Mutations in a nanobody designed against a DUF503 domain-containing protein

Target, from Actinomycetota (possibly a single domain of the protein): MEAAAMRFELSIPATRSLKEKRSVLRPVVEGLRKTASYSVAEVDHHDLWRRAGLGVALVATNRRELERLMQRAEHYLDRRSEVDVTEVLISYLDHPEPGLR

Starting nanobody: EVQLVESGGGLVRAGGSLRLSCAASLRNLFFRILTMGWFRQDPGKEREFVAAIRRFKGKTSYPDSVKGRFTISKDNARNAVYLQMNNLKPEDTAVYYCAVSFRANGNGEAADYWGQGTQVTVSS

The two are predicted to dock like this:
Amino acid sequence: MEAAAMRFELSIPATRSLKEKRSVLRPVVEGLRKTASYSVAEVDHHDLWRRAGLGVALVATNRRELERLMQRAEHYLDRRSEVDVTEVLISYLDHPEPGLR
Amino acid sequence: EVQLVESGGGLVRAGGSLRLSCAASLRNLFFRILTMGWFRQDPGKEREFVAAIRRFKGKTSYPDSVKGRFTISKDNARNAVYLQMNNLKPEDTAVYYCAVSFRANGNGEAADYWGQGTQVTVSS
Repeated sequence: MEAAAMRFELSIPATRSLKEKRSVLRPVVEGLRKTASYSVAEVDHHDLWRRAGLGVALVATNRRELERLMQRAEHYLDRRSEVDVTEVLISYLDHPEPGLR
Repeated sequence: EVQLVESGGGLVRAGGSLRLSCAASLRNLFFRILTMGWFRQDPGKEREFVAAIRRFKGKTSYPDSVKGRFTISKDNARNAVYLQMNNLKPEDTAVYYCAVSFRANGNGEAADYWGQGTQVTVSS
């Protein structure tokens, strides 16, 4: 089992209020959730109009499939003209090996 | 830790072409490389920005001195960047350095890692 959490730092340059930011982000988050079985949340910068921290968690059978799913999430965000990705951080999940006791 | 491997430098006559390549190797991929680019430097002078390309949206940047002659391209899957240099002039003679950043940097801002450089020499 391979698992990771991605943190996307997003710039949202056209927004002028928190309400406008939410109206831009909501379709982006919903679209990501439809792209694959990701867990998606806004995880930082909730009080900033033009920035968002977006968390994306995923699990896969192996490292190659995990990388494919991570790249698919990146590709989705790359196509969205309303957001700019400014940083991508990745945390891999370490898990206990079965049978080692 | 990032290791950058540059290639493609050499000697060429004015008006000729060269293609530079750089591949990044990362051991622990806790960050994506967001910007890759090239700088150049003559001995005893400051580094000059040459070209940059972003991982996302593929935006490119060039100074006026190379615009229209140099083209930067990327291969995100290989963490690689390429510089096609056409219509080379003696003024383009320099050591060319590959550079990478973990942020979406603008035109020629600070890089997180640098290559060792490859010599480009353009003769009259």

The site comprised an acidic helix face (target Glu74 and Asp78), the following loop, and a strand region from target Asp84 to Tyr92. All structures and effects on binding were predicted by a model, and none was measured in a laboratory. Numbering is sequential along each chain, and residues belong to the nanobody unless marked as the target's.

Phe31Trp + Phe56His + Ala104Leu altered all three binding loops. Phe31 (CDR1) had rested on target Leu89, Phe56 (CDR2) on target Glu74, Asp78, Val85 and Val88, and Ala104 (CDR3) had hydrogen-bonded, backbone to backbone, with target Thr86. The mutant ranked far worse. Trp31 added a hydrogen bond to target Glu87 and Leu104 preserved the backbone bond, but His56 and Leu34 both lost target Val88, suggesting poorer hydrophobic packing.

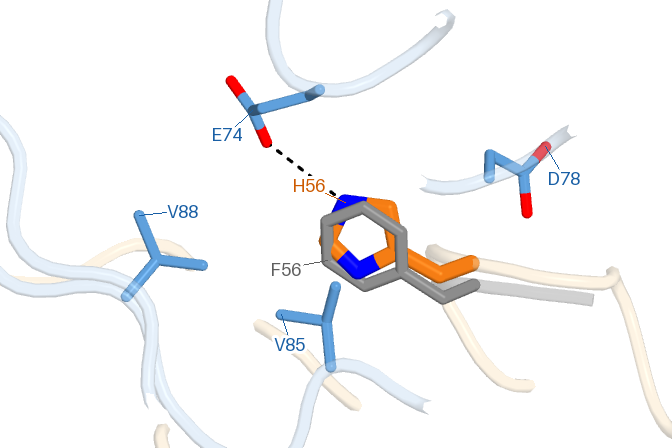
Phe56His beside target Glu74, Asp78, Val85 and Val88, with the old side chain gray, the new one orange and target residues blue. Each close-up shows one of several predicted models, with close polar atoms joined by dashes; the text follows the consensus of the predictions, so the two can differ.

In Leu29Pro + Phe30Ser, CDR1 lost a leucine that grazed target Ile90 and Tyr92, and a phenylalanine that lay against target Tyr92 and paired backbones with target Ile90. The mutant came out ahead in the prediction and became the working design. Pro29 took over the tyrosine packing and added a backbone hydrogen bond there, while Ser30 gained a bond to the target Ile90 backbone. These gains apparently outweighed Arg32's loosened hold on the strand.

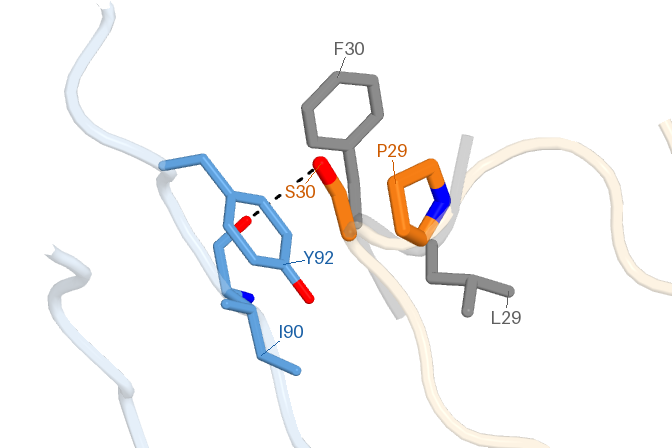
Leu29Pro and Phe30Ser with target Ile90 and Tyr92.

Lys57Ser + Arg103Tyr removed two positive charges. Lys57 (CDR2) had hydrogen-bonded to target Asp78 and the backbones of target Arg80 and Val83, and formed a salt bridge with target Asp84; Arg103 (CDR3) had leaned on target Glu87. The mutant ranked far worse, and the model could not place it reliably. Serine was probably too short to replace lysine's bonds, although the tyrosine may have contributed.

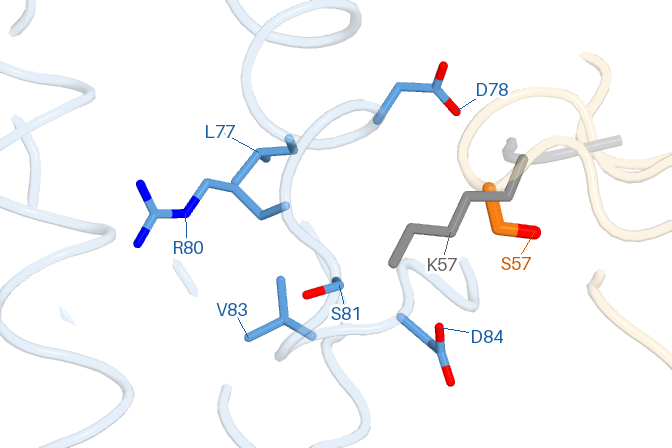
Lys57Ser near target Asp78, Arg80, Val83 and Asp84.

Leu34Met + Gly106Asp + Glu109Asn changed a CDR1 leucine lying along target Val85, Thr86 and Glu87, plus two CDR3 residues without stable contacts. Predicted affinity was higher, and this became the working design. Met34 also reached target Val88, while the other two stayed clear of the target. The longer, flexible methionine plausibly fitted the strand better, but its effect was not isolated.

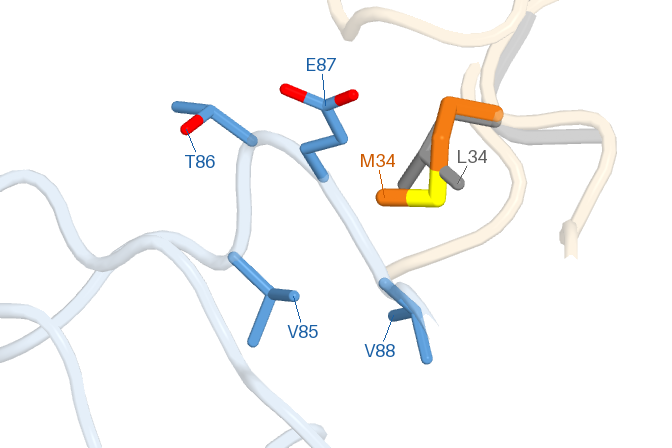
Leu34Met along target Val85, Thr86, Glu87 and Val88.

Ser30Asp + Lys57Arg replaced the serine bonded to target Ile90 and the lysine anchored in the target loop. This mutant was expected to be a weaker binder. Asp30 retained only the backbone pairing. Arg57 kept the salt bridge and loop bonds, but packed against target Ser81 instead of target Asp78. Either the missing serine bond or arginine's bulkier tip could have been responsible.

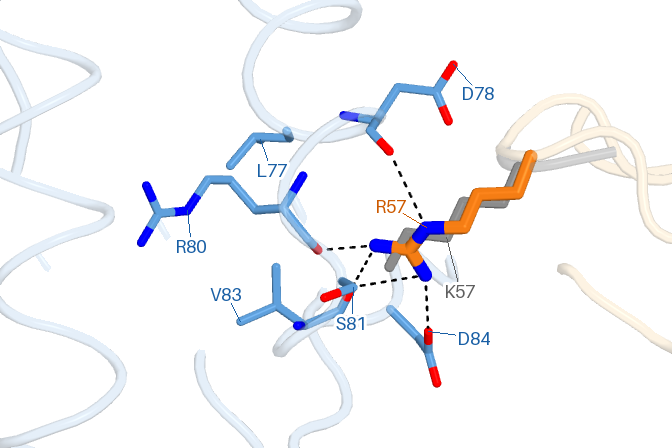
Lys57Arg among target Asp78, Arg80, Ser81, Val83 and Asp84.

Pro29Ile + Ser30Pro + Arg55Leu exchanged the residues holding target Tyr92 and Ile90, along with a CDR2 arginine salt-bridged to target Glu74. It came out behind in the prediction. Ile29 had no lasting contact, Pro30 kept just the backbone pairing, and Leu55 merely brushed target Asp78. Added strand contacts from Phe31 and Arg32 seemingly could not offset these losses.

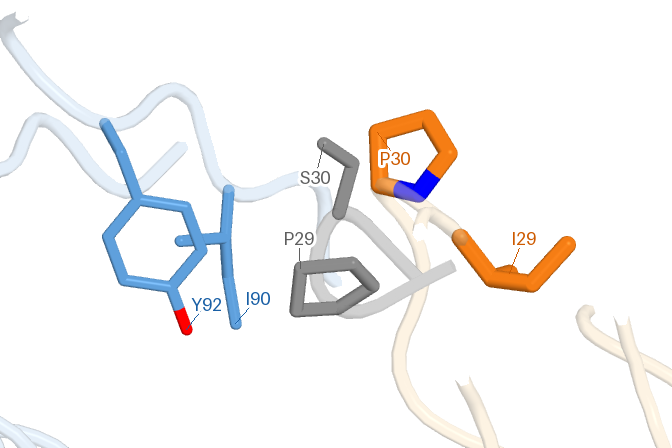
Pro29Ile and Ser30Pro with target Ile90 and Tyr92.

Phe31Ile + Arg32Leu + Arg103Asp affected the packing on target Leu89 and two salt bridges, from Arg32 (CDR1) to target Glu74 and from Arg103 to target Glu87. The result ranked worse. Ile31 and Leu32 packed well along the strand, but both bridges disappeared, as did hydrogen bonds from Pro29 and Ser30. Shedding positive charge probably suited this acidic surface poorly.

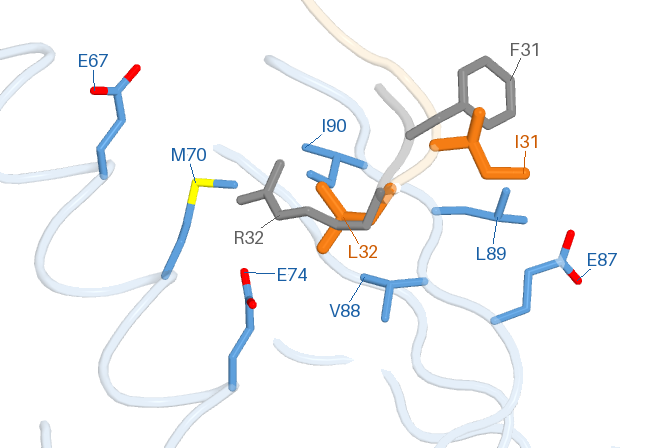
Phe31Ile and Arg32Leu near target Glu74, Glu87, Val88, Leu89 and Ile90.

Lys57Val + Ala104Pro substituted the loop-binding lysine and the alanine paired with target Thr86. Predicted affinity was much lower, and no dependable binding arrangement emerged. Valine has no polar tip and proline no backbone NH, so either could have removed an anchor.

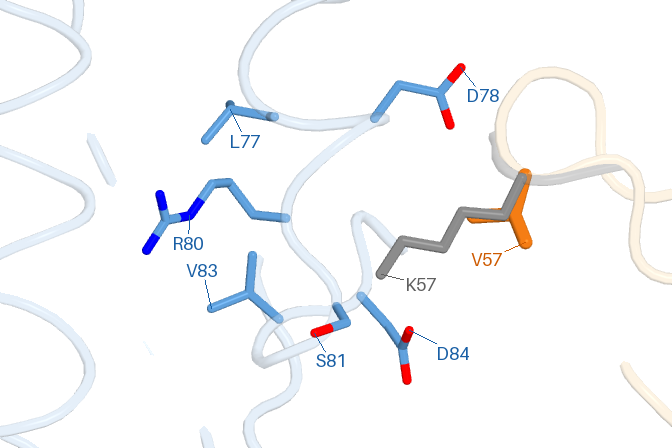
Lys57Val laid onto the working design's pose, near target Asp78, Arg80, Val83 and Asp84.

Phe56Ser + Ala104His changed the ring that spanned the target's helix and strand, and again the alanine on target Thr86. The mutant came out far behind in the prediction. His104 maintained the backbone bond, but Ser56 offered only a hydrogen bond to target Asp78, with which Lys57 lost contact. Uncovering the target's valines was a likely cost.

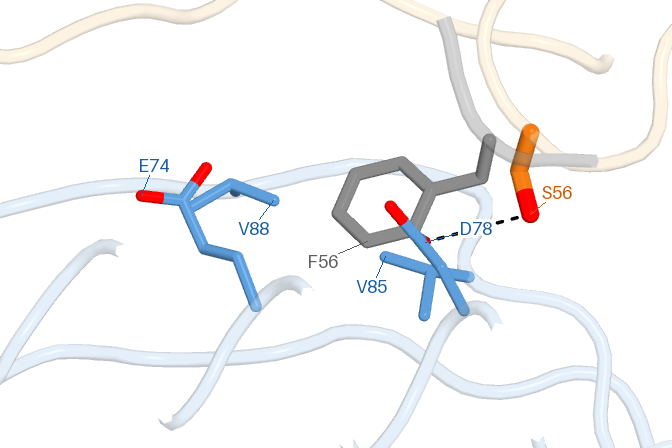
Phe56Ser with target Glu74, Asp78, Val85 and Val88.

Asn28Asp + Gly108Pro involved CDR1 and CDR3 positions with no persistent target contact. The ranking was essentially unchanged. Neither new residue engaged the target, which presumably explained the tolerance.

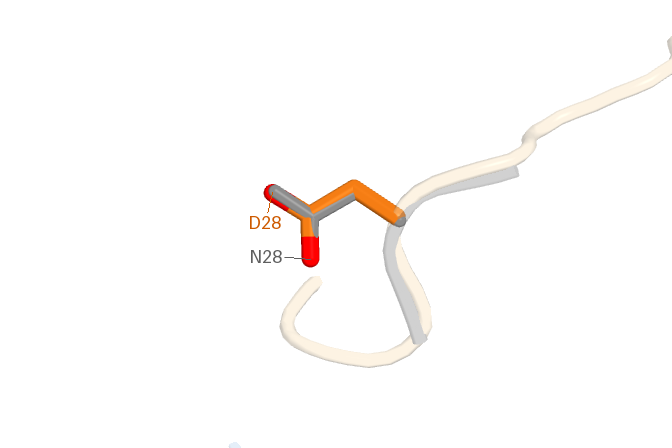
Asn28Asp, with no target residue close enough to draw.

Phe31Val + Ala111Ile shrank the side chain on target Leu89 and enlarged a CDR3 residue outside the interface. Predicted affinity stayed about the same. Val31 only skimmed target Val88 and Leu89, and Ile111 remained out of contact, suggesting that the ring contributed little.

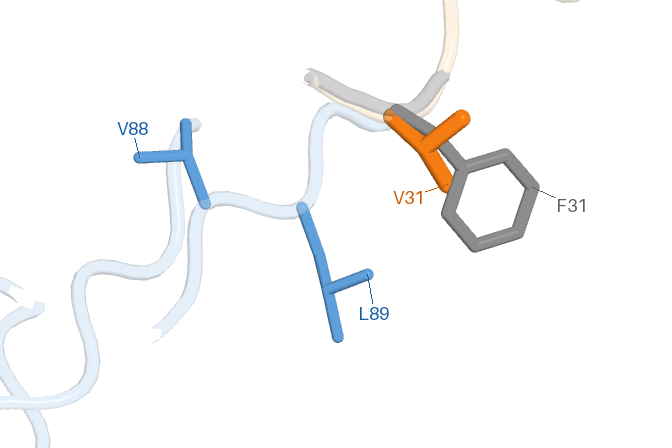
Phe31Val beside target Val88 and Leu89.

Met34Ile + Lys57Asn replaced the methionine covering target Val85 through Val88 and the lysine in the target loop. A weaker binder was expected. Ile34 missed both valines, and Asn57 kept only its backbone bond to target Asp78. Arg54 picked up the salt bridge to target Asp84, but apparently could not compensate for the shorter side chains.

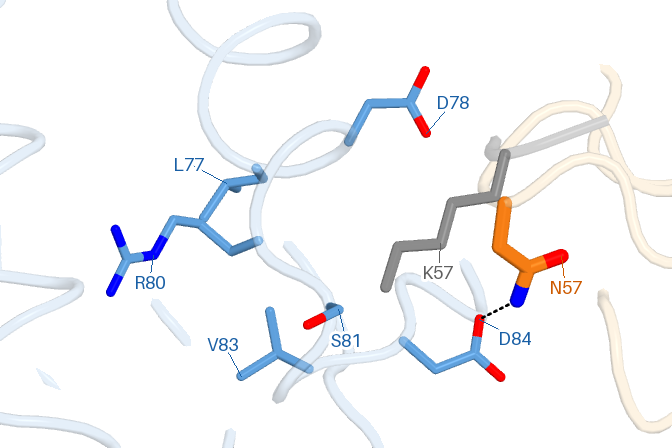
Lys57Asn near target Asp78, Arg80, Val83 and Asp84.

Phe31Val + Arg54Lys + Ser101Ala combined the change over target Leu89 with mutations at CDR2 and CDR3 positions lacking regular contacts. It ranked level with the working design. Val31 again made glancing contact, and Lys54 and Ala101 made no stable ones. Arg103 came near the like-charged target Arg51, without evident cost.

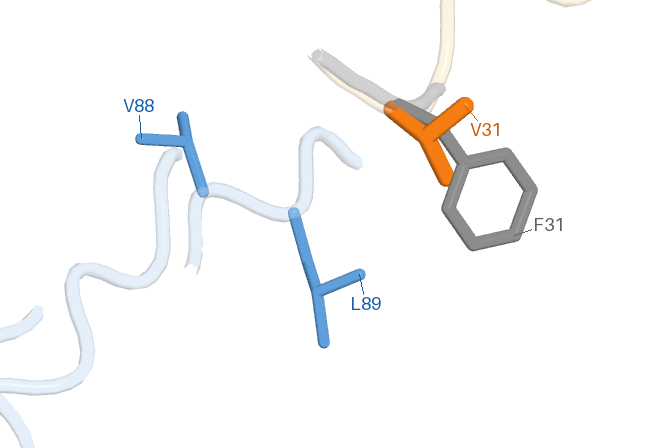
Phe31Val with target Val88 and Leu89.

Gly108Pro + Ala111Ile paired two changes at CDR3 positions that had not held the target. The mutant finished about even in the prediction. Both residues stayed off the interface, and the loop seemed to accommodate them.

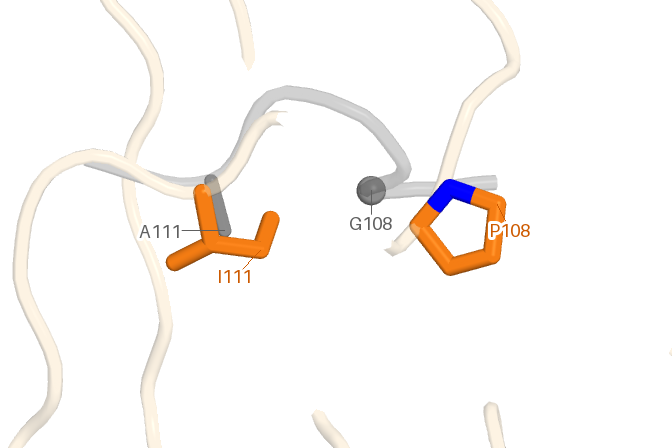
Gly108Pro and Ala111Ile, with no target residue near enough to show.

Phe56Asn + Phe102Tyr + Ala104Leu altered the ring over the target's valines, a CDR3 ring lightly touching target Thr86 and Glu87, and the alanine on target Thr86. Predicted affinity was far lower. Tyr102 settled against target Glu87 and Leu104 kept the backbone bond, but Asn56 touched only target Asp78, and residues 29 to 31 lost contacts. Losing the hydrophobic ring may have unsettled the wider interface.

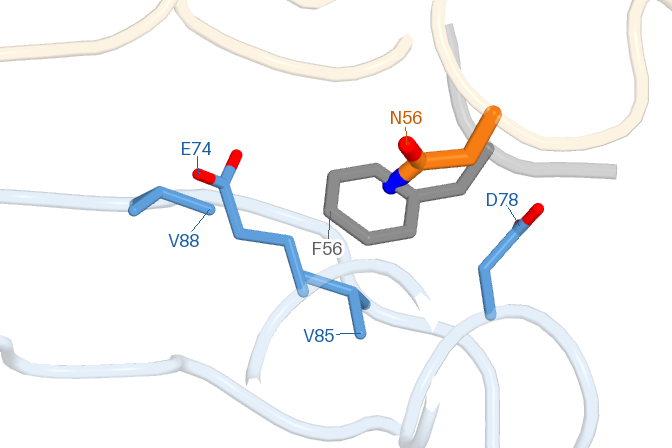
Phe56Asn with target Glu74, Asp78, Val85 and Val88.

Phe56Tyr + Lys57Leu + Ala104His changed the residues on the target's valines, loop and Thr86, respectively. This mutant ranked far worse. Tyr56 preserved most of the packing and hydrogen-bonded to target Glu74, and His104 stayed paired. Leu57, however, could not bond to the loop backbone, and Arg54 took over its salt bridge. The missing lysine was a plausible cause, as was extra bulk at position 104.

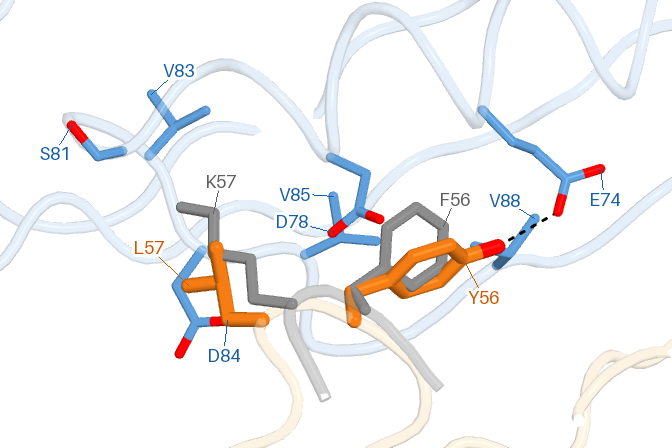
Phe56Tyr and Lys57Leu near target Glu74, Asp78, Val83, Asp84, Val85 and Val88.

Phe31Val + Arg103Ile removed the ring on target Leu89 and the salt bridge to target Glu87. Expected binding strength was much the same. Both new side chains made only marginal contact with the strand, implying that this salt bridge was dispensable too.

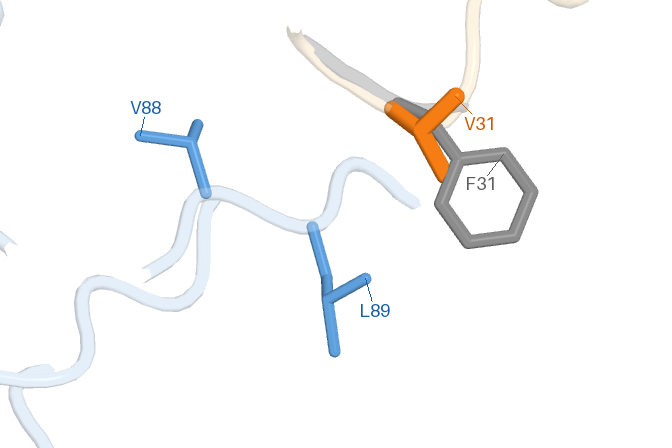
Phe31Val next to target Val88 and Leu89.

The best design overall carried Leu29Pro + Phe30Ser + Leu34Met + Gly106Asp + Glu109Asn. It ranked far better than the starting nanobody, and its interface was predicted with confidence.

Final sequence: EVQLVESGGGLVRAGGSLRLSCAASLRNPSFRIMTMGWFRQDPGKEREFVAAIRRFKGKTSYPDSVKGRFTISKDNARNAVYLQMNNLKPEDTAVYYCAVSFRANDNGNAADYWGQGTQVTVSS

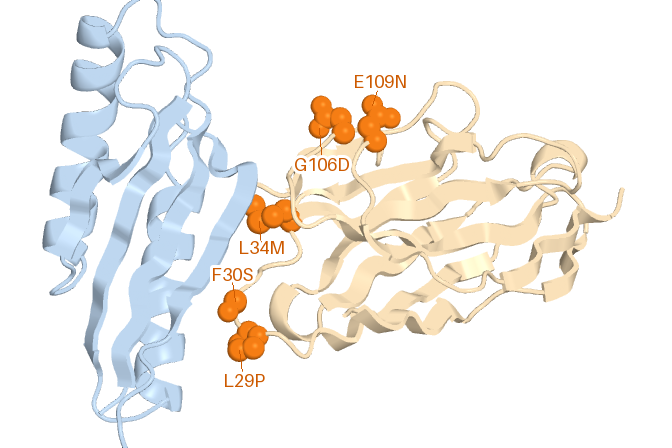
The whole final complex, with the target pale blue, the nanobody pale orange and side chains differing from the start as orange spheres.

The predictions favored a binder that followed the target's strand and supplied positive charge to the acidic residues beside it. Along the strand, they preferred proline at 29 against target Tyr92, serine at 30 bonding to target Ile90, methionine at 34 reaching target Val85 and Val88, and alanine at 104 paired with target Thr86. Toward the helix and loop, they favored arginines at 32 and 55 for target Glu74, phenylalanine at 56 over the valines, and lysine at 57 for the loop backbone and target Asp84.

Positions 31 and 103 tolerated valine and isoleucine, respectively, and the changes tried at 28, 54, 101, 108 and 111 mattered little. The predictions disfavored replacing Lys57, even with arginine, removing the arginines facing target Glu74, and placing smaller polar residues at 56 or larger ones at 104. These preferences were inferred from combined mutations; positions 56 and 104, in particular, were never separated, because every change at 56 came with one at 104.